The site posed a problem of mixed chemistry. It offered an exposed strand edge, whose backbone could take hydrogen bonds, and a stretch of nonpolar side chains bordered by charged loops. A binder had to pair with that backbone and cover the nonpolar surface while leaving the nearby charges either partnered or in water.

The target was a Tse2 ADP-ribosyltransferase toxin domain-containing protein from Microbulbifer, and the binder was a 75-residue minibinder. All structures and changes in binding described here were computed, and none was measured.

Target sequence: MILETTLTRHEAMSKFREQHRIAKPVVYLKQLDKRMIYRMGKNDTTRITRLRHHEDSRPMKSVNKRTGIETSKRNEIITFKENDELYVLEKSGGVSLFDAMSPKLKMGKNDCWYYVPKNVVIPEGILIAKDVEPDAHGHFHYAFQPAYSMKLSEFTDKLSEIGTQMRKV

Starting binder: MDEDLSIDELYRRVREVKRRAIREAKRRAAASGASREETASLALDLLRENAADLAERMARQGVELQIDGKELPLD

Here is the predicted structure of the unmutated complex.
Amino acid sequence: MILETTLTRHEAMSKFREQHRIAKPVVYLKQLDKRMIYRMGKNDTTRITRLRHHEDSRPMKSVNKRTGIETSKRNEIITFKENDELYVLEKSGGVSLFDAMSPKLKMGKNDCWYYVPKNVVIPEGILIAKDVEPDAHGHFHYAFQPAYSMKLSEFTDKLSEIGTQMRKV
Amino acid sequence: MDEDLSIDELYRRVREVKRRAIREAKRRAAASGASREETASLALDLLRENAADLAERMARQGVELQIDGKELPLD
Repeated sequence: MILETTLTRHEAMSKFREQHRIAKPVVYLKQLDKRMIYRMGKNDTTRITRLRHHEDSRPMKSVNKRTGIETSKRNEIITFKENDELYVLEKSGGVSLFDAMSPKLKMGKNDCWYYVPKNVVIPEGILIAKDVEPDAHGHFHYAFQPAYSMKLSEFTDKLSEIGTQMRKV
Repeated sequence: MDEDLSIDELYRRVREVKRRAIREAKRRAAASGASREETASLALDLLRENAADLAERMARQGVELQIDGKELPLD
């Protein structure tokens, strides 16, 4: 099954187009637009920008141990293999943030809110994708995305540079 | 006269162009009998076309507008 195998570059591009079939205007920034943005995550600063993904592109699945109900989430990025190297596809997915701390999000015991300072230094090769329209709660979605296809290790290192600048609320 | 627009004003203009593109696509669809899918595709084409000058202005201010996809939501 194609979701159970590592993608070629062309397959990754096809997956990207299918995932983004419904158009949504996005603005790409190299610096924040003078707003703080927030992400909830584990109480472990080294993990706040860690991506959820599988190398073979299979969905991220979890099962509620109490109810037995299975949930499935997309990988946060699209990857492909070329010359035995794993790459992240240009402008695919990324680390999600919002311009507000939603009170509707449930915090587990080991979760906390982090913010990105307005004057964060964004590494070369990272773009900030911002939705032009707010969500149903009036909050704007942002994502740190790769500006060009690069090795996955390079992208995760750059995300870690951003993570070191994020602070707990 | 207006050298640069604020980032918020650029975003507002993109949303305005989008709304106008949807309205025009619906008007043409009513006249031609186009399907909802055809209308959504036309709306996207109109958005890209009508946002071209705004996209150039945004690029000069260091802001890249991207509109991927095949269908624009009509609602």

In the starting model, the binder's first helix laid Y11, V14, R15 and K18 across target V27, K130, V132 and E133. Binder E64 and Q66, in a short strand, paired with the backbone of target Y28 and V26, and the following loop ran along target R21 to P25. Each mutant was built from and compared with the reference, the best design up to that point. Mutations always refer to the binder.

## Mutant 1: R15->H and E71->D

This pair was predicted to impair binding. In the first helix, R15 had lain against target V132 and E133 and hydrogen-bonded to the V132 backbone, whereas the shorter histidine only grazed E133. In the loop, D71 kept the glutamate's backbone hydrogen bonds to target R21 and A23 and its salt bridge to R21.

Elsewhere, binder Y11 gained contact with V132, but the salt bridges from binder D8 to target R35 and from binder E64 to target K91 disappeared. Losing arginine's reach seemed the likelier cause, although the two mutations were not separated.

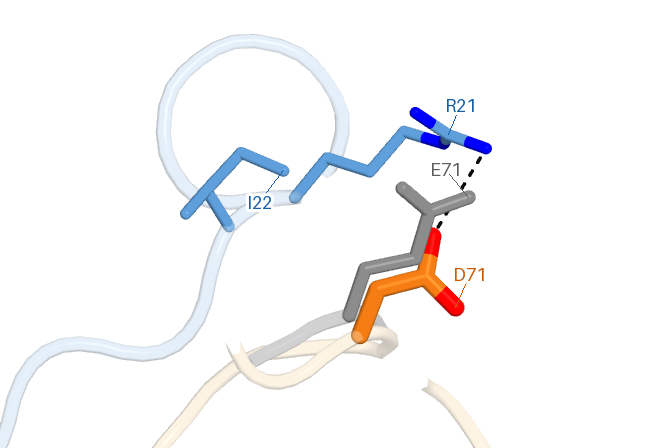
Binder E71->D beside target R21 and I22, with the old side chain in gray, the new one in orange and target residues in blue. Here and below, any dashes link polar atoms that lie close in one sampled model; only those that persist from model to model count as bonds in the text.

## Mutant 2: E64->N and G69->F

Predicted binding was severely impaired, and the binder could no longer be placed on the target with confidence. E64 had paired with the backbone of target Y28, rested against that residue and formed a salt bridge with K91. G69, in the loop, had sat just within reach of target H20, R21 and A23.

Asparagine removes the charge and generally suits a strand less well, while a rigid phenyl ring might have crowded the loop. Without a reliable model, both explanations remained conjecture.

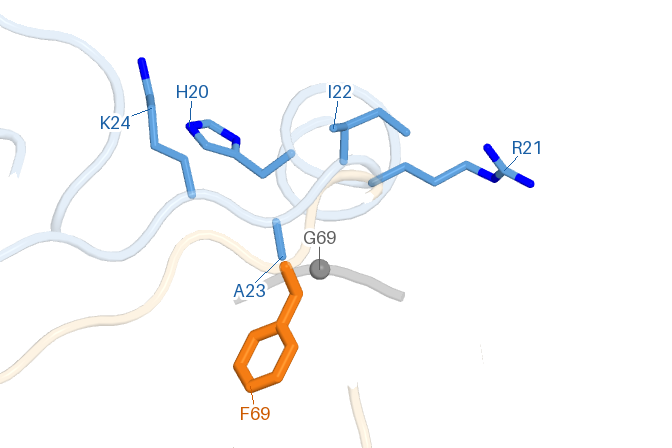
Binder G69->F near target H20 through K24, with the mutant laid onto the earlier design's pose.

## Mutant 3: Y11->L and G69->L

The two leucines were predicted to improve binding greatly, and this mutant became the reference. Y11 had contacted target V27 and K130 and hydrogen-bonded to D33. L11 gave up that hydrogen bond but kept the other contacts and added V132 and F140, a largely nonpolar setting well suited to leucine. In the loop, L69 settled against target A23 and P25, where glycine had no side chain to offer.

Binder I7 also reached target L29, and binder D8 traded target R35 for K34 while coming close to the like-charged D33. Binder L44 lost contact with A23, and the E64 salt bridge to K91 opened. Better nonpolar burial plausibly outweighed these losses, but the gain could not be divided between the leucines.

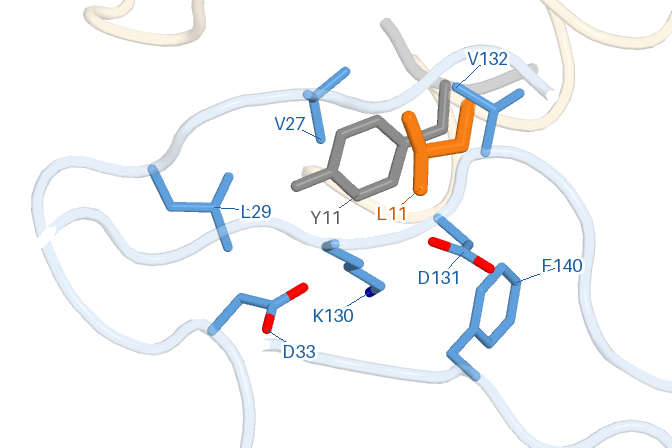
Binder Y11->L among target V27, L29, D33, K130, D131, V132 and F140.

## Mutant 4: R28->Q and D68->P

Predicted binding stayed about level, so neither mutation was kept. Binder position 28, in the first helix, had no lasting contact with the target as either residue. Loop residue D68 had none either, but P68 lay against target I22, A23 and P25, and binder L69 picked up target R17. The added contacts brought no net benefit, perhaps because proline also restricted the shape of the loop.

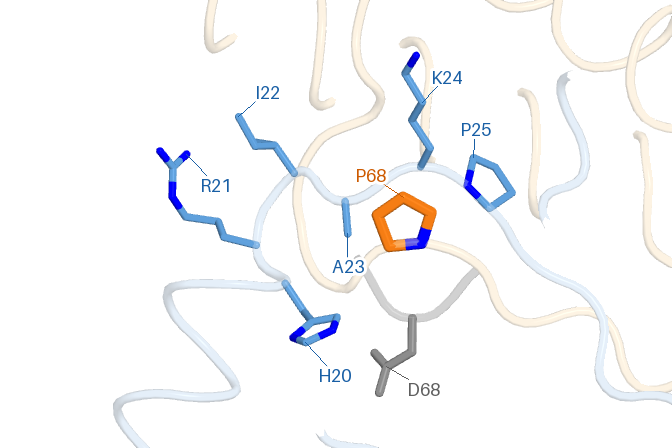
Binder D68->P near target H20 through P25, with the old binder laid onto the new pose.

## Mutant 5: L65->F

Phenylalanine at this strand position was predicted to impair binding. L65 had only brushed target V26, V27 and V132, while F65 pressed against P25, V27 and V132. The contacts alone did not explain the setback. One possibility was that the larger ring strained the fit between the two binder residues that paired with the target's backbone.

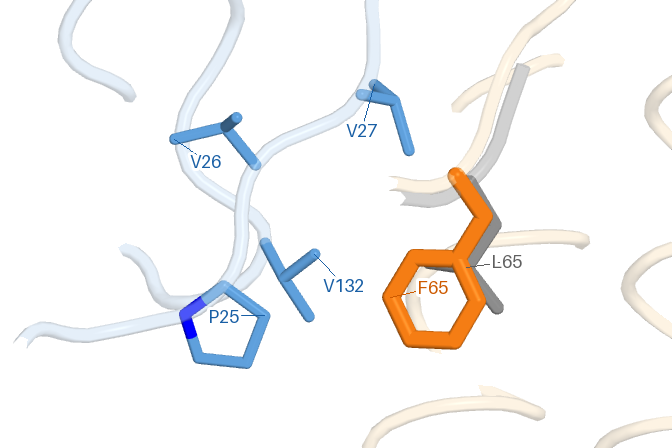
Binder L65->F beside target P25, V26, V27 and V132.

## Mutant 6: K70->D

Reversing this loop charge made little difference to predicted binding, and the reference stood. Like K70, D70 contacted target R21 and hydrogen-bonded to it backbone to backbone, and it added a salt bridge to target R17. Surface salt bridges compete with water and often yield little, which may have been the case here.

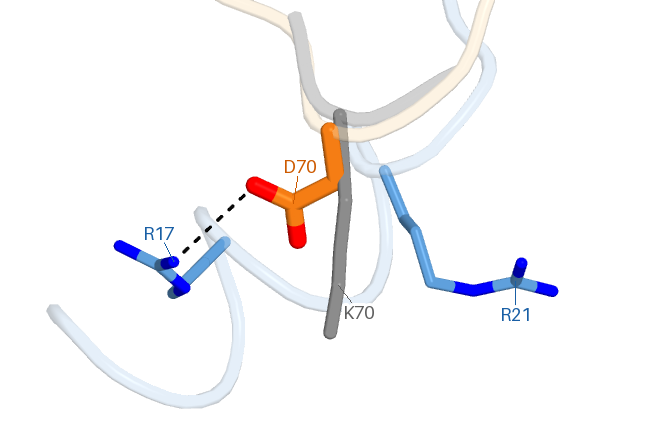
Binder K70->D with target R17 and R21.

## Mutant 7: I67->P and P73->D

Together, these loop mutations were predicted to impair binding. I67 had covered target P25, but P67 made only a glancing contact with Y28. P73 had rested on target I22, while D73 lay against K24 instead. Binder D68 gained a salt bridge to target K91, which evidently did not compensate. The loss of nonpolar contact at both positions was a reasonable explanation, though an altered loop shape could also have contributed.

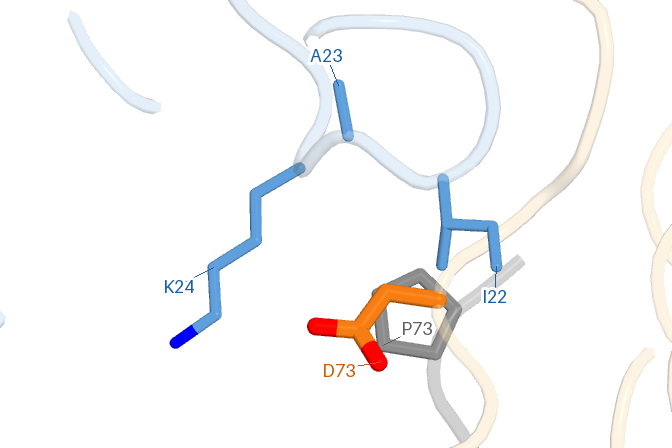
Binder P73->D near target I22, A23 and K24.

## Mutant 8: E71->R

Binding was predicted to be essentially unchanged, and the mutation was not adopted. E71 had held target R21 through a salt bridge and a backbone hydrogen bond. R71 lost both and put a positive charge near that arginine. The tolerance suggested that this pairing contributed little, possibly because flexible charged side chains can turn toward water.

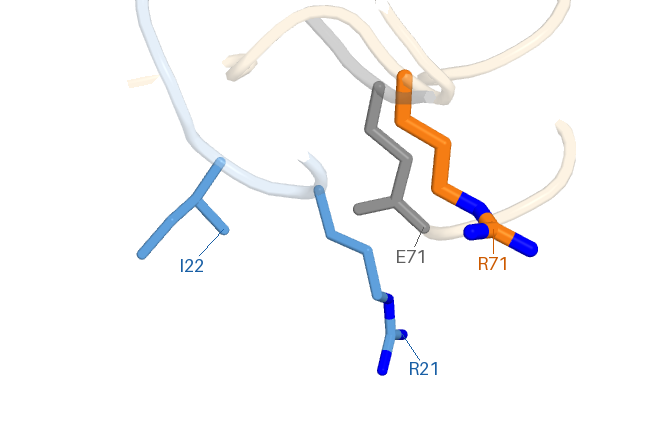
Binder E71->R beside target R21 and I22.

## Mutant 9: E71->D and D75->Y

This combination was predicted to impair binding sharply. D71 lost the salt bridge and backbone hydrogen bond to target R21 and only skimmed R17. Position 75, the binder's last residue, had no stable target contact as aspartate or tyrosine. Binder L65 gained contact with target V27, while binder I7 parted from L29.

Mutant 8 had lost the same bonds to R21 without a penalty, so their loss was a poor explanation. The change at I7 hinted at a wider shift, but neither mutation could be singled out.

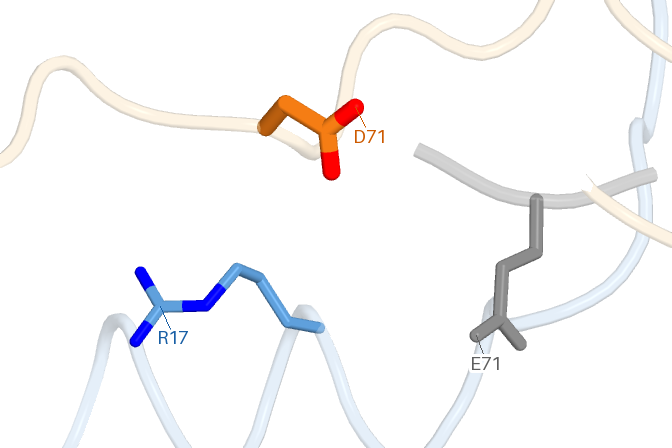
Binder E71->D near target R17, with the old binder laid onto the new pose.

## Mutant 10: E71->M

Methionine left predicted binding about where it had been, and the reference was retained. M71 gave up the glutamate's bonds to target R21 and found no consistent partner in their place. Together with the arginine result, this suggested that position 71 did not need a negative charge.

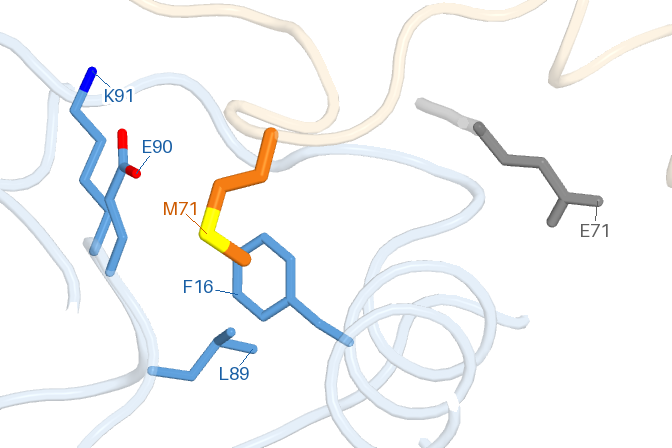
Binder E71->M with target F16, L89, E90 and K91, the old binder laid onto the new pose.

## Mutant 11: R15->P and D75->S

A large impairment of binding was predicted, and no trustworthy model of the complex emerged. R15 had hydrogen-bonded to the backbone of target V132 and stretched along V132, E133 and P134, while D75 had made no lasting contact. Proline cannot supply that hydrogen bond and tends to break a helix, so it was the more plausible cause, though it was not tested alone.

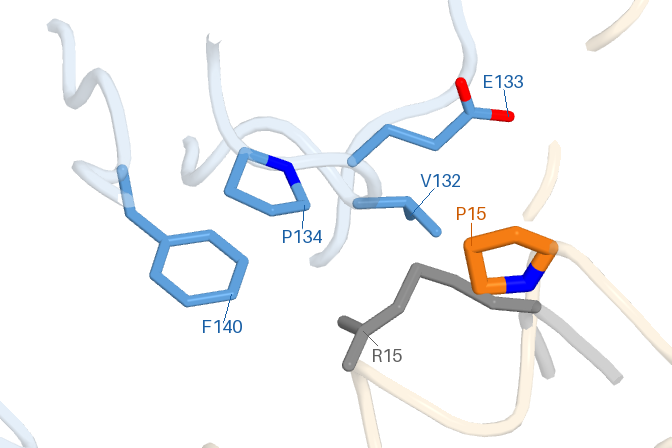
Binder R15->P near target V132, E133, P134 and F140.

## Mutant 12: L69->A

Trimming this loop side chain was predicted to improve binding, and the mutant became the new reference. L69 had contacted target A23 and P25. A69 kept only A23, but binder P73 now reached A23 as well. A methyl group may have been enough to cover this spot while letting the rest of the loop lie closer. The result also showed that leucine's bulk was not needed here to keep the gain of mutant 3.

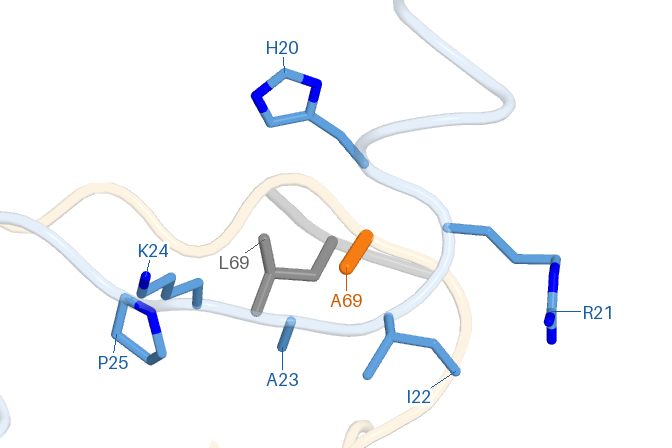
Binder L69->A beside target H20 through P25.

## Mutant 13: A40->G

Predicted binding hardly moved, and alanine was kept. Position 40 lay in the binder's second helix, where neither residue engaged the target. Glycine generally destabilizes helices, but any such cost did not show in this comparison.

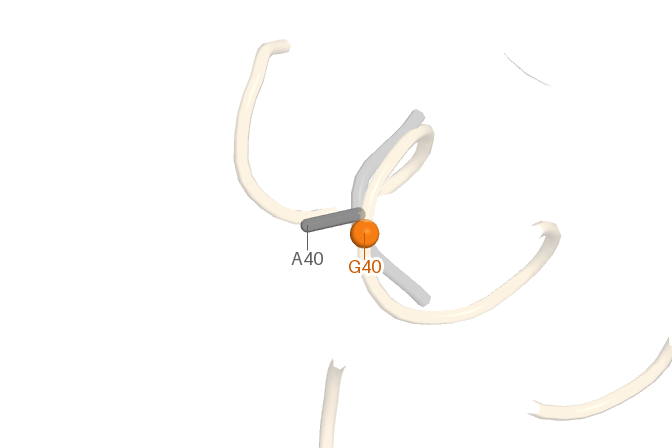
Binder A40->G, with no target residue close enough to be drawn.

## Mutant 14: K70->D and E71->R

The double charge reversal was predicted to be roughly neutral for binding and was not carried forward. D70 kept the lysine's contact and backbone hydrogen bond with target R21 and added a salt bridge to it. In the current reference, E71 hydrogen-bonded to the backbone of R21 and A23 and lay against I22. R71 preserved these contacts but replaced the salt bridge to R21 with a like-charge approach. The bridge had in effect moved one residue along, consistent with a loop that was tolerant of side-chain charge.

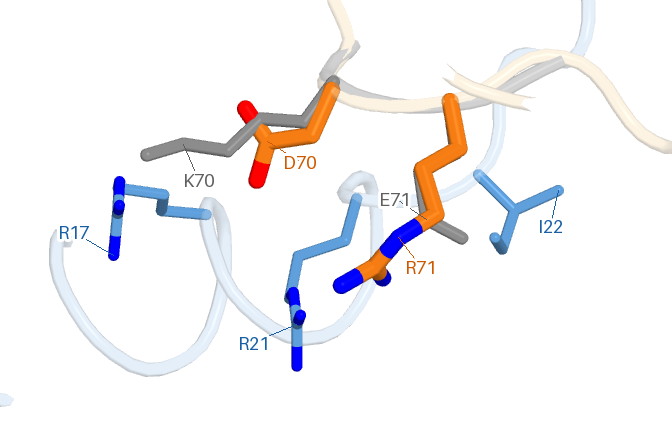
Binder K70->D and E71->R with target R17, R21 and I22.

## Mutant 15: D68->P

On its own, this proline was predicted to impair binding. D68 had been in faint contact with target H20, and P68 lay against I22, A23 and P25, as in mutant 4. This time, however, binder A69 and P73 lost contact with A23, and E71 lost its backbone hydrogen bond to it. Proline appeared to displace its neighbors. The neutral outcome in mutant 4, which carried L69 and Q28, suggested that its cost depended on the surrounding sequence.

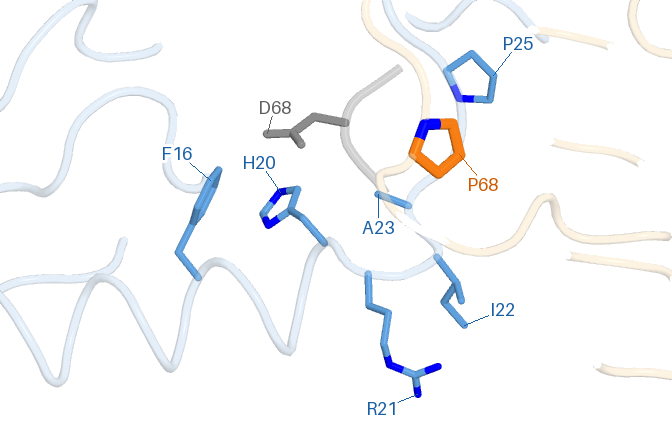
Binder D68->P near target F16, H20, R21, I22, A23 and P25.

## The resulting design

The best design was mutant 12, which differed from the start by Y11->L and G69->A. It was predicted to bind far better than the starting binder, and its interface was modelled with confidence.

Final binder: MDEDLSIDELLRRVREVKRRAIREAKRRAAASGASREETASLALDLLRENAADLAERMARQGVELQIDAKELPLD

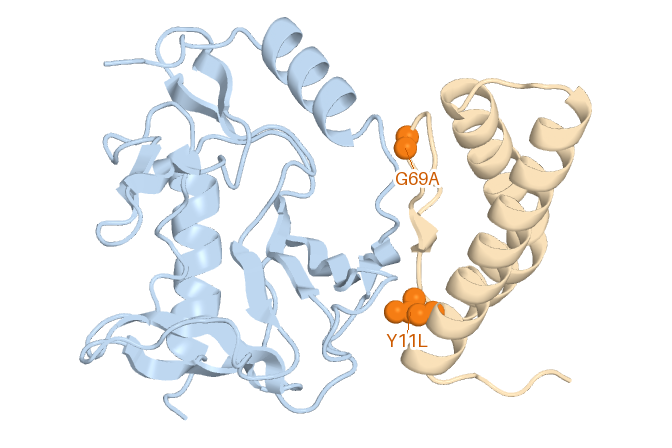
The whole final complex, with the target in pale blue, the binder in pale orange and the side chains that differ from the start as orange spheres.

## What the predictions favored

On the binder's first helix, the predictions favored an aliphatic side chain at position 11, with leucine meeting target V27, K130, V132 and F140. Binder I7, V14 and V63 extended the nonpolar cover over target L29, V132 and V27. Arginine at 15 reached the V132 backbone, and both mutants that replaced it fared worse, although each carried a second mutation. Binder D8 and K18 supplied flanking salt bridges that were never tested directly.

Along the target's strand, the favored design kept binder E64 and Q66 paired with the Y28 and V26 backbone, with leucine rather than phenylalanine between them. In the loop, it had a small alanine at 69 against target A23, and nonpolar I67 and P73 over target P25, I22 and A23. Binder positions 70 and 71 made backbone hydrogen bonds and accepted either charge, so an extra salt bridge offered little.

The predictions argued against proline at binder position 68 alongside A69 and, less directly, against proline at 15 or 67, aspartate at 73, and the pairs N64 with F69 and D71 with Y75. Overall, they favored modest nonpolar side chains that let the helix, strand and loop all sit against the target together.